A binder for this site must cover exposed tryptophan and tyrosine rings while accommodating the charged side chains and backbone groups around them, most of which lie in loops. The target is a glycoside hydrolase family 13 N-terminal domain-containing protein from Bacteroidota.

Target sequence: MKNTSEAVVYYDKSNNLNLSISLQNGSEFNHPTYVIWEEDMEGNFVRTIFITKSYASGIYGYRMNSDSSWTSERGESYQPAGLPYWTYKKGLIDGKYLIPNPQHPYVDAYTGATPKSDFIFKTKEENTKNSYRILLEVNQPWDWNKYWNNGKYTDSEAYKHSAQPSVIYSVTINNSDTTFYLNPIGHGDPKGESGKLFTDISTLTTAKNIFKELRIDILK

The starting design, a 67-residue minibinder with three helices: MENYNADELAKLVKKKLEEKYPDLPDEDLEEVLHMVMEAVYDIEDLTDEDLDEIIENIYKSFMRSIN

Predicted starting complex, target first:
């Protein structure tokens, strides 16, 4: 196919950018929410690298008025089943809030609009001597399938929005290579009620094809 | 469509849904419309082709959920 857009390239504010994270859109990519973060080898949260802007702010756009017209006035969003694995790993915001919201947005990471094309993010990794992990969690709202269908948890508004639960990808970065690929390790809590990792992903379908490839390059 | 206000965009999406999926019940059409409107909120330089792709993908997903 010859009409692919060039990748959108983001840079954080750091000097000496030595880490490049590349996401190639898969066949099922349809404007997902996602977050990229670092853990040490013991699984402790280190930092968030990138998070999509709407989730970081707890704000989503177009709202329908009572007369069925639409406005660009910002809507508030509370989506605990969007990125639950990351949410619990990072811990509380300002000692109080687990999920980012308009009064307490997540500010400890680069945030950007979800690109409609392939994505490249360049940053500085301070830990150049030890192994570490890079993880990604992605949810595509309303990406239903036969198992994760609209009627599965009718009493959960969080599930109704998230549909197929988030997919978590991970890779260990070390000195053995300069290119690394993230692989799926599980899915998040479909209702967002815990930070558990569910390692059986056999019920996911289109959600496994949001990205075709998730690659890390170590830049000199 | 980069200068469409929200109401103009919603009318365009509704028109596309009606043209592409004429047998879709009105209640389902409104639900798909809401999903599309949320999905396109944060897209810069949205093209007609991008919108068509998003509409089709959300419609396919919705239809999977109700069969």
């Amino acid at each position: 196919m010859k009409n692919t857009s060039e990748a959108v390239v983001y840079y954080d504010k750091s000097n000496n950018l030595n880490l490049s994270i590349s996401l190639q859109n898969g066949s099922e990519f349809n404007h997902p929410t996602y977050v990229i973060w670092e853990e040490d080898m013991e699984g402790n949260f280190v930092r968030t690298i990138f998070i999509t802007k709407s989730y970081a702010s707890g704000i989503y756009g177009y709202r329908m008025n009572s007369d069925s017209s639409w406005t660009s006035e910002r809507g508030e969003s509370y989506q605990p089943a969007g990125l639950p694995y990351w949410t619990y790993k990072k811990g509380l915001i300002d000692g109080k809030y687990l999920i980012p919201n308009p009064q307490h947005p997540y500010v400890d990471a680069y945030t950007g609009a979800t690109p409609k094309s392939d994505f490249i993010f360049k940053t500085k990794e301070e830990n150049t001597k030890n192994s570490y992990r890079i993880l990604l969690e992605v949810n595509q709202p309303w990406d239903w399938n036969k198992y994760w269908n609209n009627g599965k948890y009718t009493d959960s508004e969080a599930y109704k929005h998230s549909a197929q639960p988030s997919v978590i990808y991970s890779v260990t970065i070390n000195n053995s290579d300069t290119t690394f690929y993230l692989n799926p390790i599980g899915h998040g809590d479909p209702k967002g009620e815990s930070g558990k990792l569910f390692t059986d992903i056999s019920t996911l379908t289109t959600a496994k094809n949001i990205f075709k490839e998730l690659r890390i390059d170590i830049l000199k | 469509m980069e200068n469409y206000n929200a109401d103009e965009l919603a009318k365009l999406v509704k028109k596309k849904l009606e043209e592409k999926y004429p047998d879709l019940p009105d209640e389902d059409l409104e639900e798909v419309l809401h999903m599309v409107m949320e999905a396109v909120y944060d897209i810069e330089d949205l093209t007609d082709e991008d919108l068509d792709e998003i509409i089709e993908n959300i419609y396919k997903s919705f239809m999977r959920s109700i069969n």

All structures here, and the effect of every swap, are inferred from computational predictions rather than measured.

The first mutant puts leucine in place of Glu38, in the binder's second helix. The glutamate lies against the target's Tyr60 and Trp142 and hydrogen-bonds to its His161. Predicted affinity is about the same, so the starting design stays. Leucine keeps both aromatic contacts and adds target Gly61, perhaps offsetting the lost hydrogen bond.

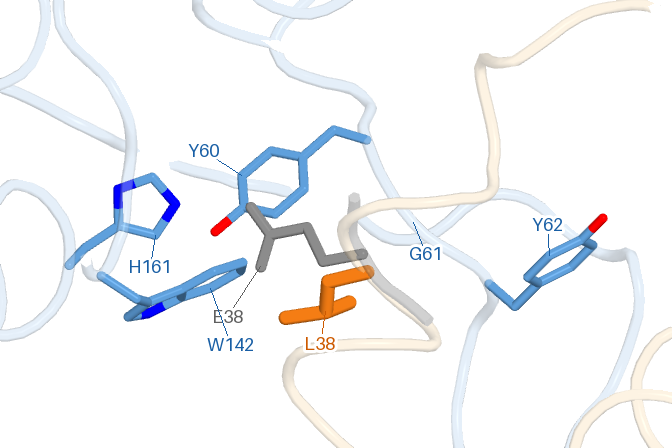
Leucine (orange) in place of binder Glu38 (gray), with target residues including Tyr60, Trp142 and His161 in blue. In every panel, a dashed line is a polar contact in that particular model; the discussion ignores those that don't recur across predictions.

One helical turn along, glutamate goes in place of Tyr41, which rests on the target's Tyr60, Gly61 and Tyr62. This mutant ranks level with the start and is set aside. Glutamate keeps those contacts, hydrogen-bonds to target Ser54 and the Gly61 backbone, and forms a salt bridge with Arg74. The cost of stripping water from a charged group may cancel what these bonds offer.

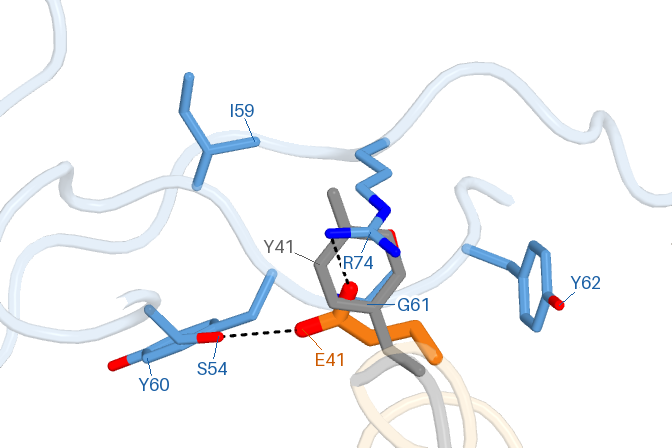
Glutamate in place of binder Tyr41, with target Ser54, Gly61, Tyr62 and Arg74.

In the same helix comes histidine in place of Ala39, which has no lasting contact with the target. The mutant ranks better and becomes the best design so far. Histidine reaches the target's Asn30, His31 and Trp142 and hydrogen-bonds to the Asn30 backbone. Nearby, binder Asp42 gains a hydrogen bond to target His31, while binder Glu38 lets go of Tyr60 and His161. The polar ring probably fills space that alanine leaves empty.

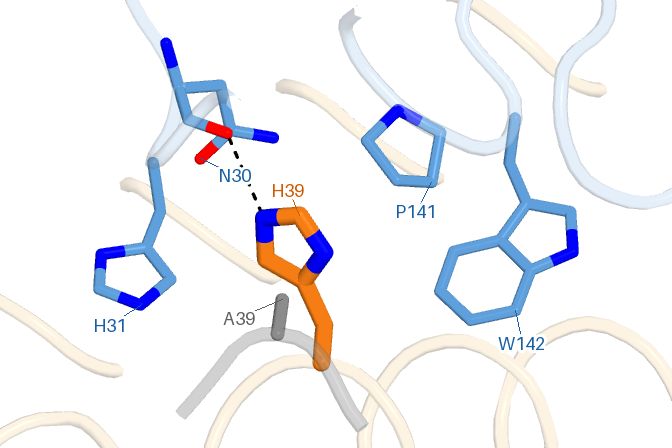
Histidine in place of binder Ala39, with target Asn30, His31, Pro141 and Trp142.

The third helix receives aspartate in place of Glu53, which hydrogen-bonds to the backbone of target Lys2. The prediction hardly moves, and glutamate is retained. The shorter aspartate finds no regular partner on the target, suggesting that this bond matters little.

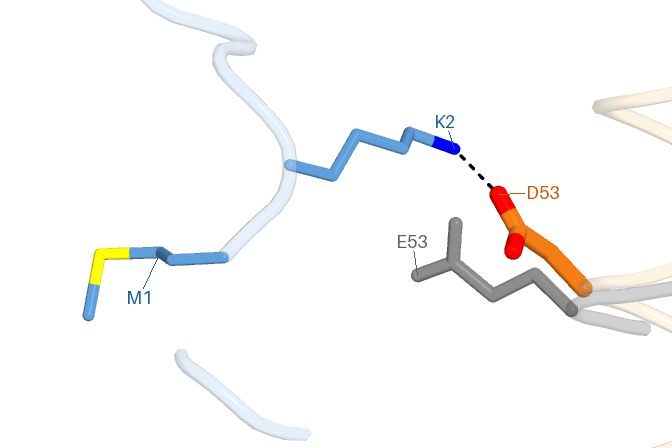
Aspartate in place of binder Glu53, with target Met1 and Lys2.

The next mutant has glycine in place of Tyr41, whose ring now touches the target's Tyr60, Gly61, Tyr62 and Arg74. Predicted affinity increases greatly, and the swap is kept alongside His39. Glycine only grazes Gly61, Tyr62 and Arg74, so new contacts do not explain the gain. Possibly a sizeable side chain here, whether tyrosine or glutamate, keeps the helix from settling against the target loop.

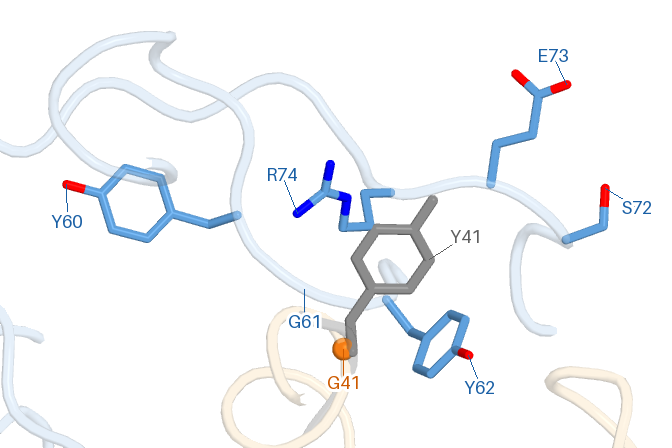
Glycine in place of binder Tyr41, with target Tyr60, Gly61, Tyr62 and Arg74.

In the loop after the second helix, glutamine goes in place of Ile43, which leans on target His31. This mutant comes out far behind in the prediction and is dropped. Glutamine still touches His31, so the contacts offer no clear cause. A branched, nonpolar side chain may cover the ring or brace the binder's loop better than a flexible amide does.

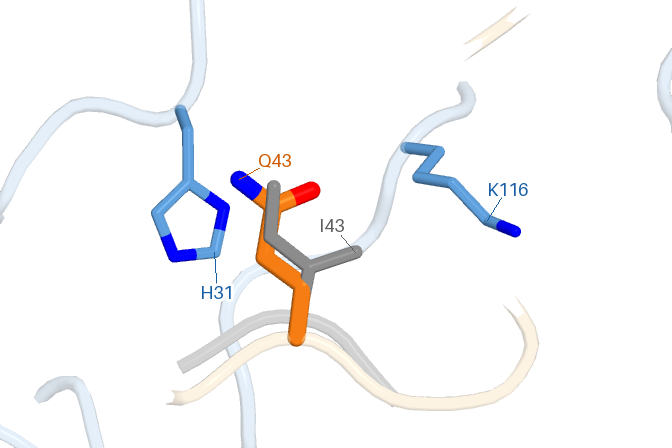
Glutamine in place of binder Ile43, with target His31 and Lys116.

Valine in place of Ile54 shortens a third-helix residue that only brushes target Asn30. The swap is expected to enhance affinity and joins the best design so far. Valine has just as little contact with Asn30, although binder His34 now meets target Met64. Any benefit is probably indirect, perhaps through how the binder's helices fit together.

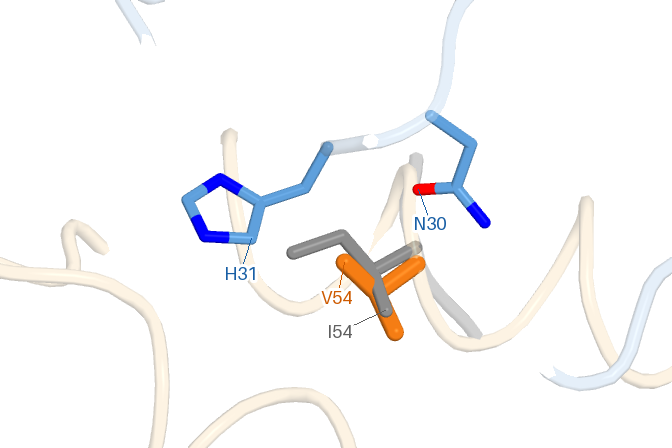
Valine in place of binder Ile54, with target Asn30 and His31.

A turn further on is phenylalanine in place of Asn57, which sits against target Asn30. The mutant comes out ahead in the prediction and is carried forward. The ring keeps that contact and extends to the target's Gln140 and Asp143. Binder His39 also gains a hydrogen bond to Asn30, and binder Val40 meets target Tyr62. A broad, flat side chain seems to help by spanning two target loops.

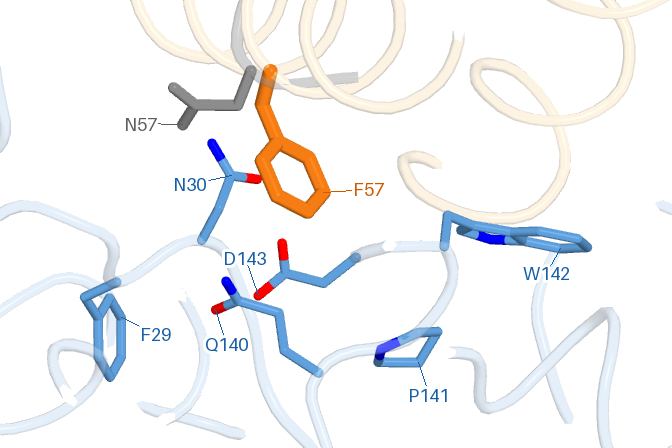
Phenylalanine in place of binder Asn57, with target Asn30, Gln140 and Asp143.

Leucine then goes in place of Phe57, the ring touching target Asn30, Gln140 and Asp143. Predicted affinity decreases, so phenylalanine stays. Leucine reaches only Asn30, as asparagine does, and binder Glu38 loses a salt bridge it has by now formed with target Arg63. Taken together, the three residues suggest that reach and shape matter here more than nonpolar character alone.

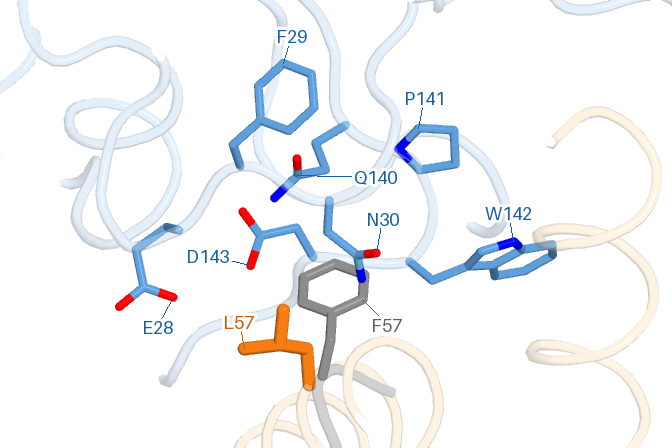
Leucine in place of binder Phe57, with target Asn30, Gln140 and Asp143.

Another mutant carries methionine in place of Glu38, which pairs with target Arg63 and touches Trp142. It ranks about equal to the best design so far and is not adopted. Methionine gives up the salt bridge and lies against the target's Trp70 and Trp142. As with leucine at this position, nonpolar contact appears to be a fair trade for a polar bond.

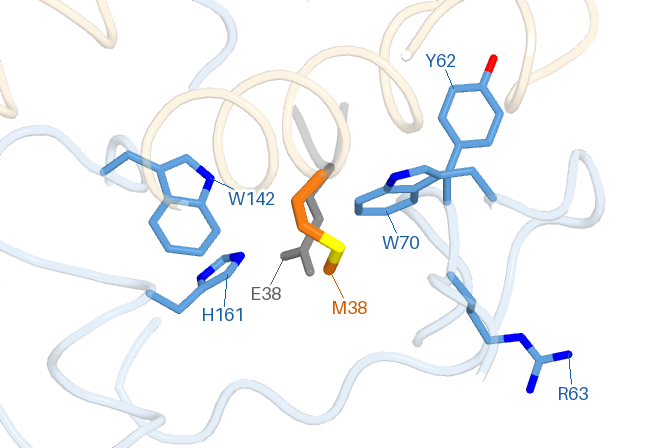
Methionine in place of binder Glu38, with target Arg63, Trp70 and Trp142.

Glutamine in place of Glu53 removes the charge from a residue that now only skims the target's Lys2 and Asn30. Expected affinity is essentially unchanged, and glutamate remains. Glutamine makes only a glancing contact with Asn30, which, like the aspartate result, points to a peripheral position.

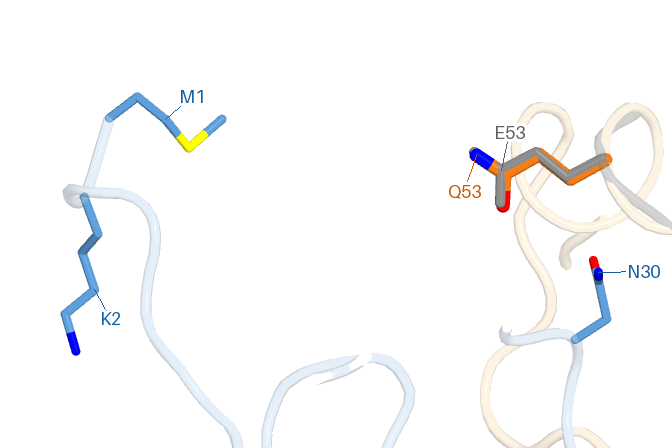
Glutamine in place of binder Glu53, with target Met1, Lys2 and Asn30.

Also in the third helix, valine goes in place of Ile58, which touches target Trp142. The two designs rank alike, so isoleucine is kept. Valine falls short of the target, and a hydrogen bond that has appeared between the binder's Gly41 backbone and target Arg74 is lost. Neither interaction seems essential.

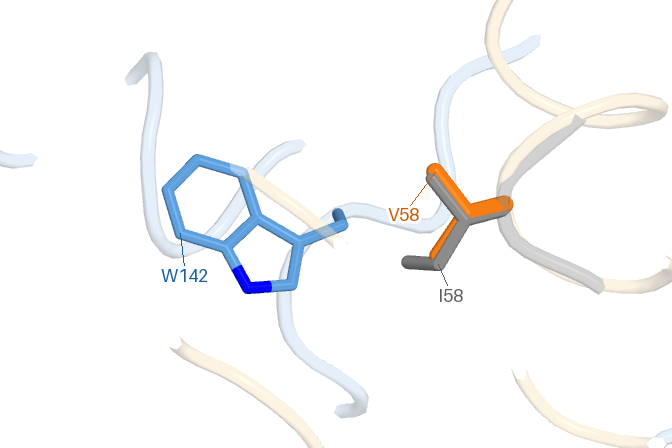
Valine in place of binder Ile58, with target Trp142.

Near the end of that helix comes alanine in place of Arg64, which forms a salt bridge with target Asp143 and hydrogen-bonds to the Trp144 backbone. Predicted affinity holds steady, and the swap is left out. Alanine loses both bonds and scarcely reaches target Asn145 and Lys146. Competition from water may leave the arginine's bonds with little net value.

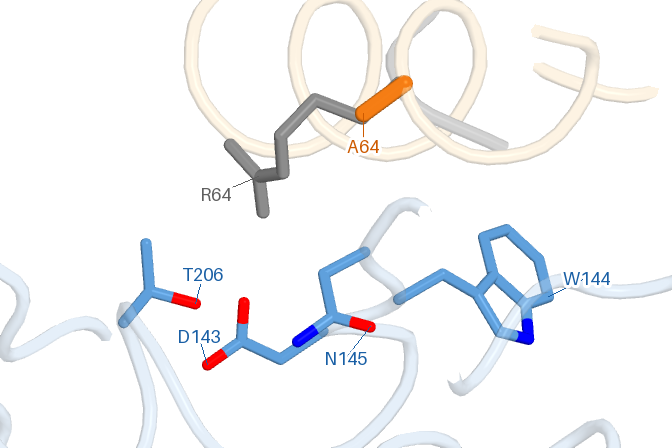
Alanine in place of binder Arg64, with target Asp143, Trp144 and Asn145.

Back in the second helix, isoleucine goes in place of Gly41, whose backbone hydrogen-bonds to target Arg74. This swap is expected to reduce affinity, and glycine stays. Isoleucine contacts target Gly61 and Tyr62, but the backbone bond disappears, as does the salt bridge from binder Glu38 to target Arg63. Other mutants lose each bond without penalty, so crowding is a likelier cause, and one that also fits tyrosine and glutamate here.

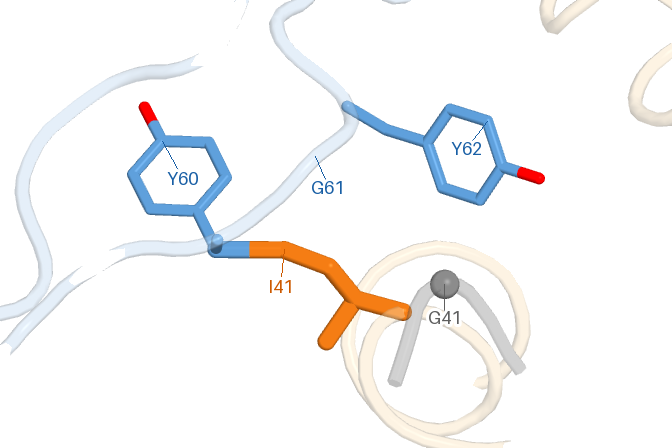
Isoleucine in place of binder Gly41, with target Tyr60, Gly61 and Tyr62.

Glutamine in place of Ser65 lengthens a third-helix residue that touches the target's Trp144, Asn149 and Asn150 and hydrogen-bonds to the Asn150 backbone. The mutant comes out even in the prediction, and serine is retained. Glutamine makes the same contacts, so its extra length apparently adds nothing.

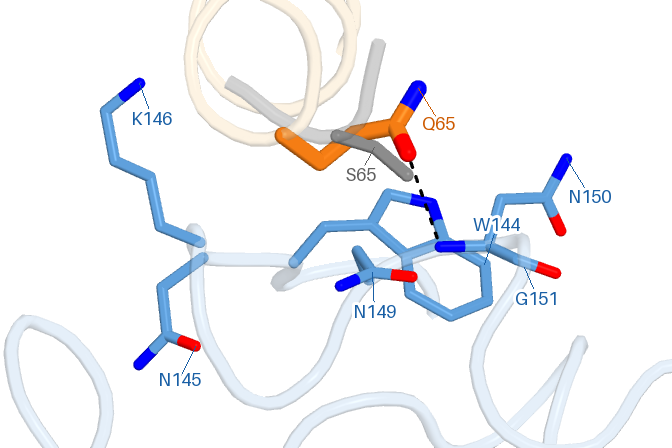
Glutamine in place of binder Ser65, with target Trp144, Asn149 and Asn150.

The best design overall has histidine in place of Ala39, glycine in place of Tyr41, valine in place of Ile54 and phenylalanine in place of Asn57. It ranks far better than the start, and its interface is predicted with confidence.

Final sequence: MENYNADELAKLVKKKLEEKYPDLPDEDLEEVLHMVMEHVGDIEDLTDEDLDEVIEFIYKSFMRSIN

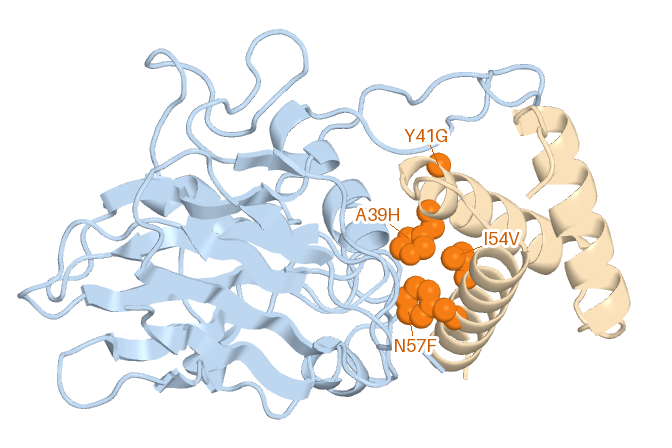
The final complex, with the target in pale blue, the binder in pale orange and the side chains that differ from the start as orange spheres.

Against this target, the predictions favor a binder that covers both aromatic patches. The binder's Ala6, Ala10, His34, Met37 and Val40 lie over the patch formed by target Tyr62 and Trp70, while its Met35 and Ser61 engage Trp142 and Trp144. Binder Asp42 hydrogen-bonds to target His31, Ser54 and Gly61, and the acidic Glu44 and Asp50 pair with target Lys53 and Lys116. None of these positions is swapped, so their individual worth is untested.

The clearest predicted preferences in the binder are a hydrogen-bonding ring at 39, glycine at 41, nonpolar isoleucine at 43, the smaller valine at 54 and an aromatic ring at 57. Positions 38, 53, 58, 64 and 65 tolerate the swaps tried. The predictions argue against bulk at 41, a polar amide at 43 and a shorter side chain at 57, and against assuming that an added salt bridge or hydrogen bond will improve a design.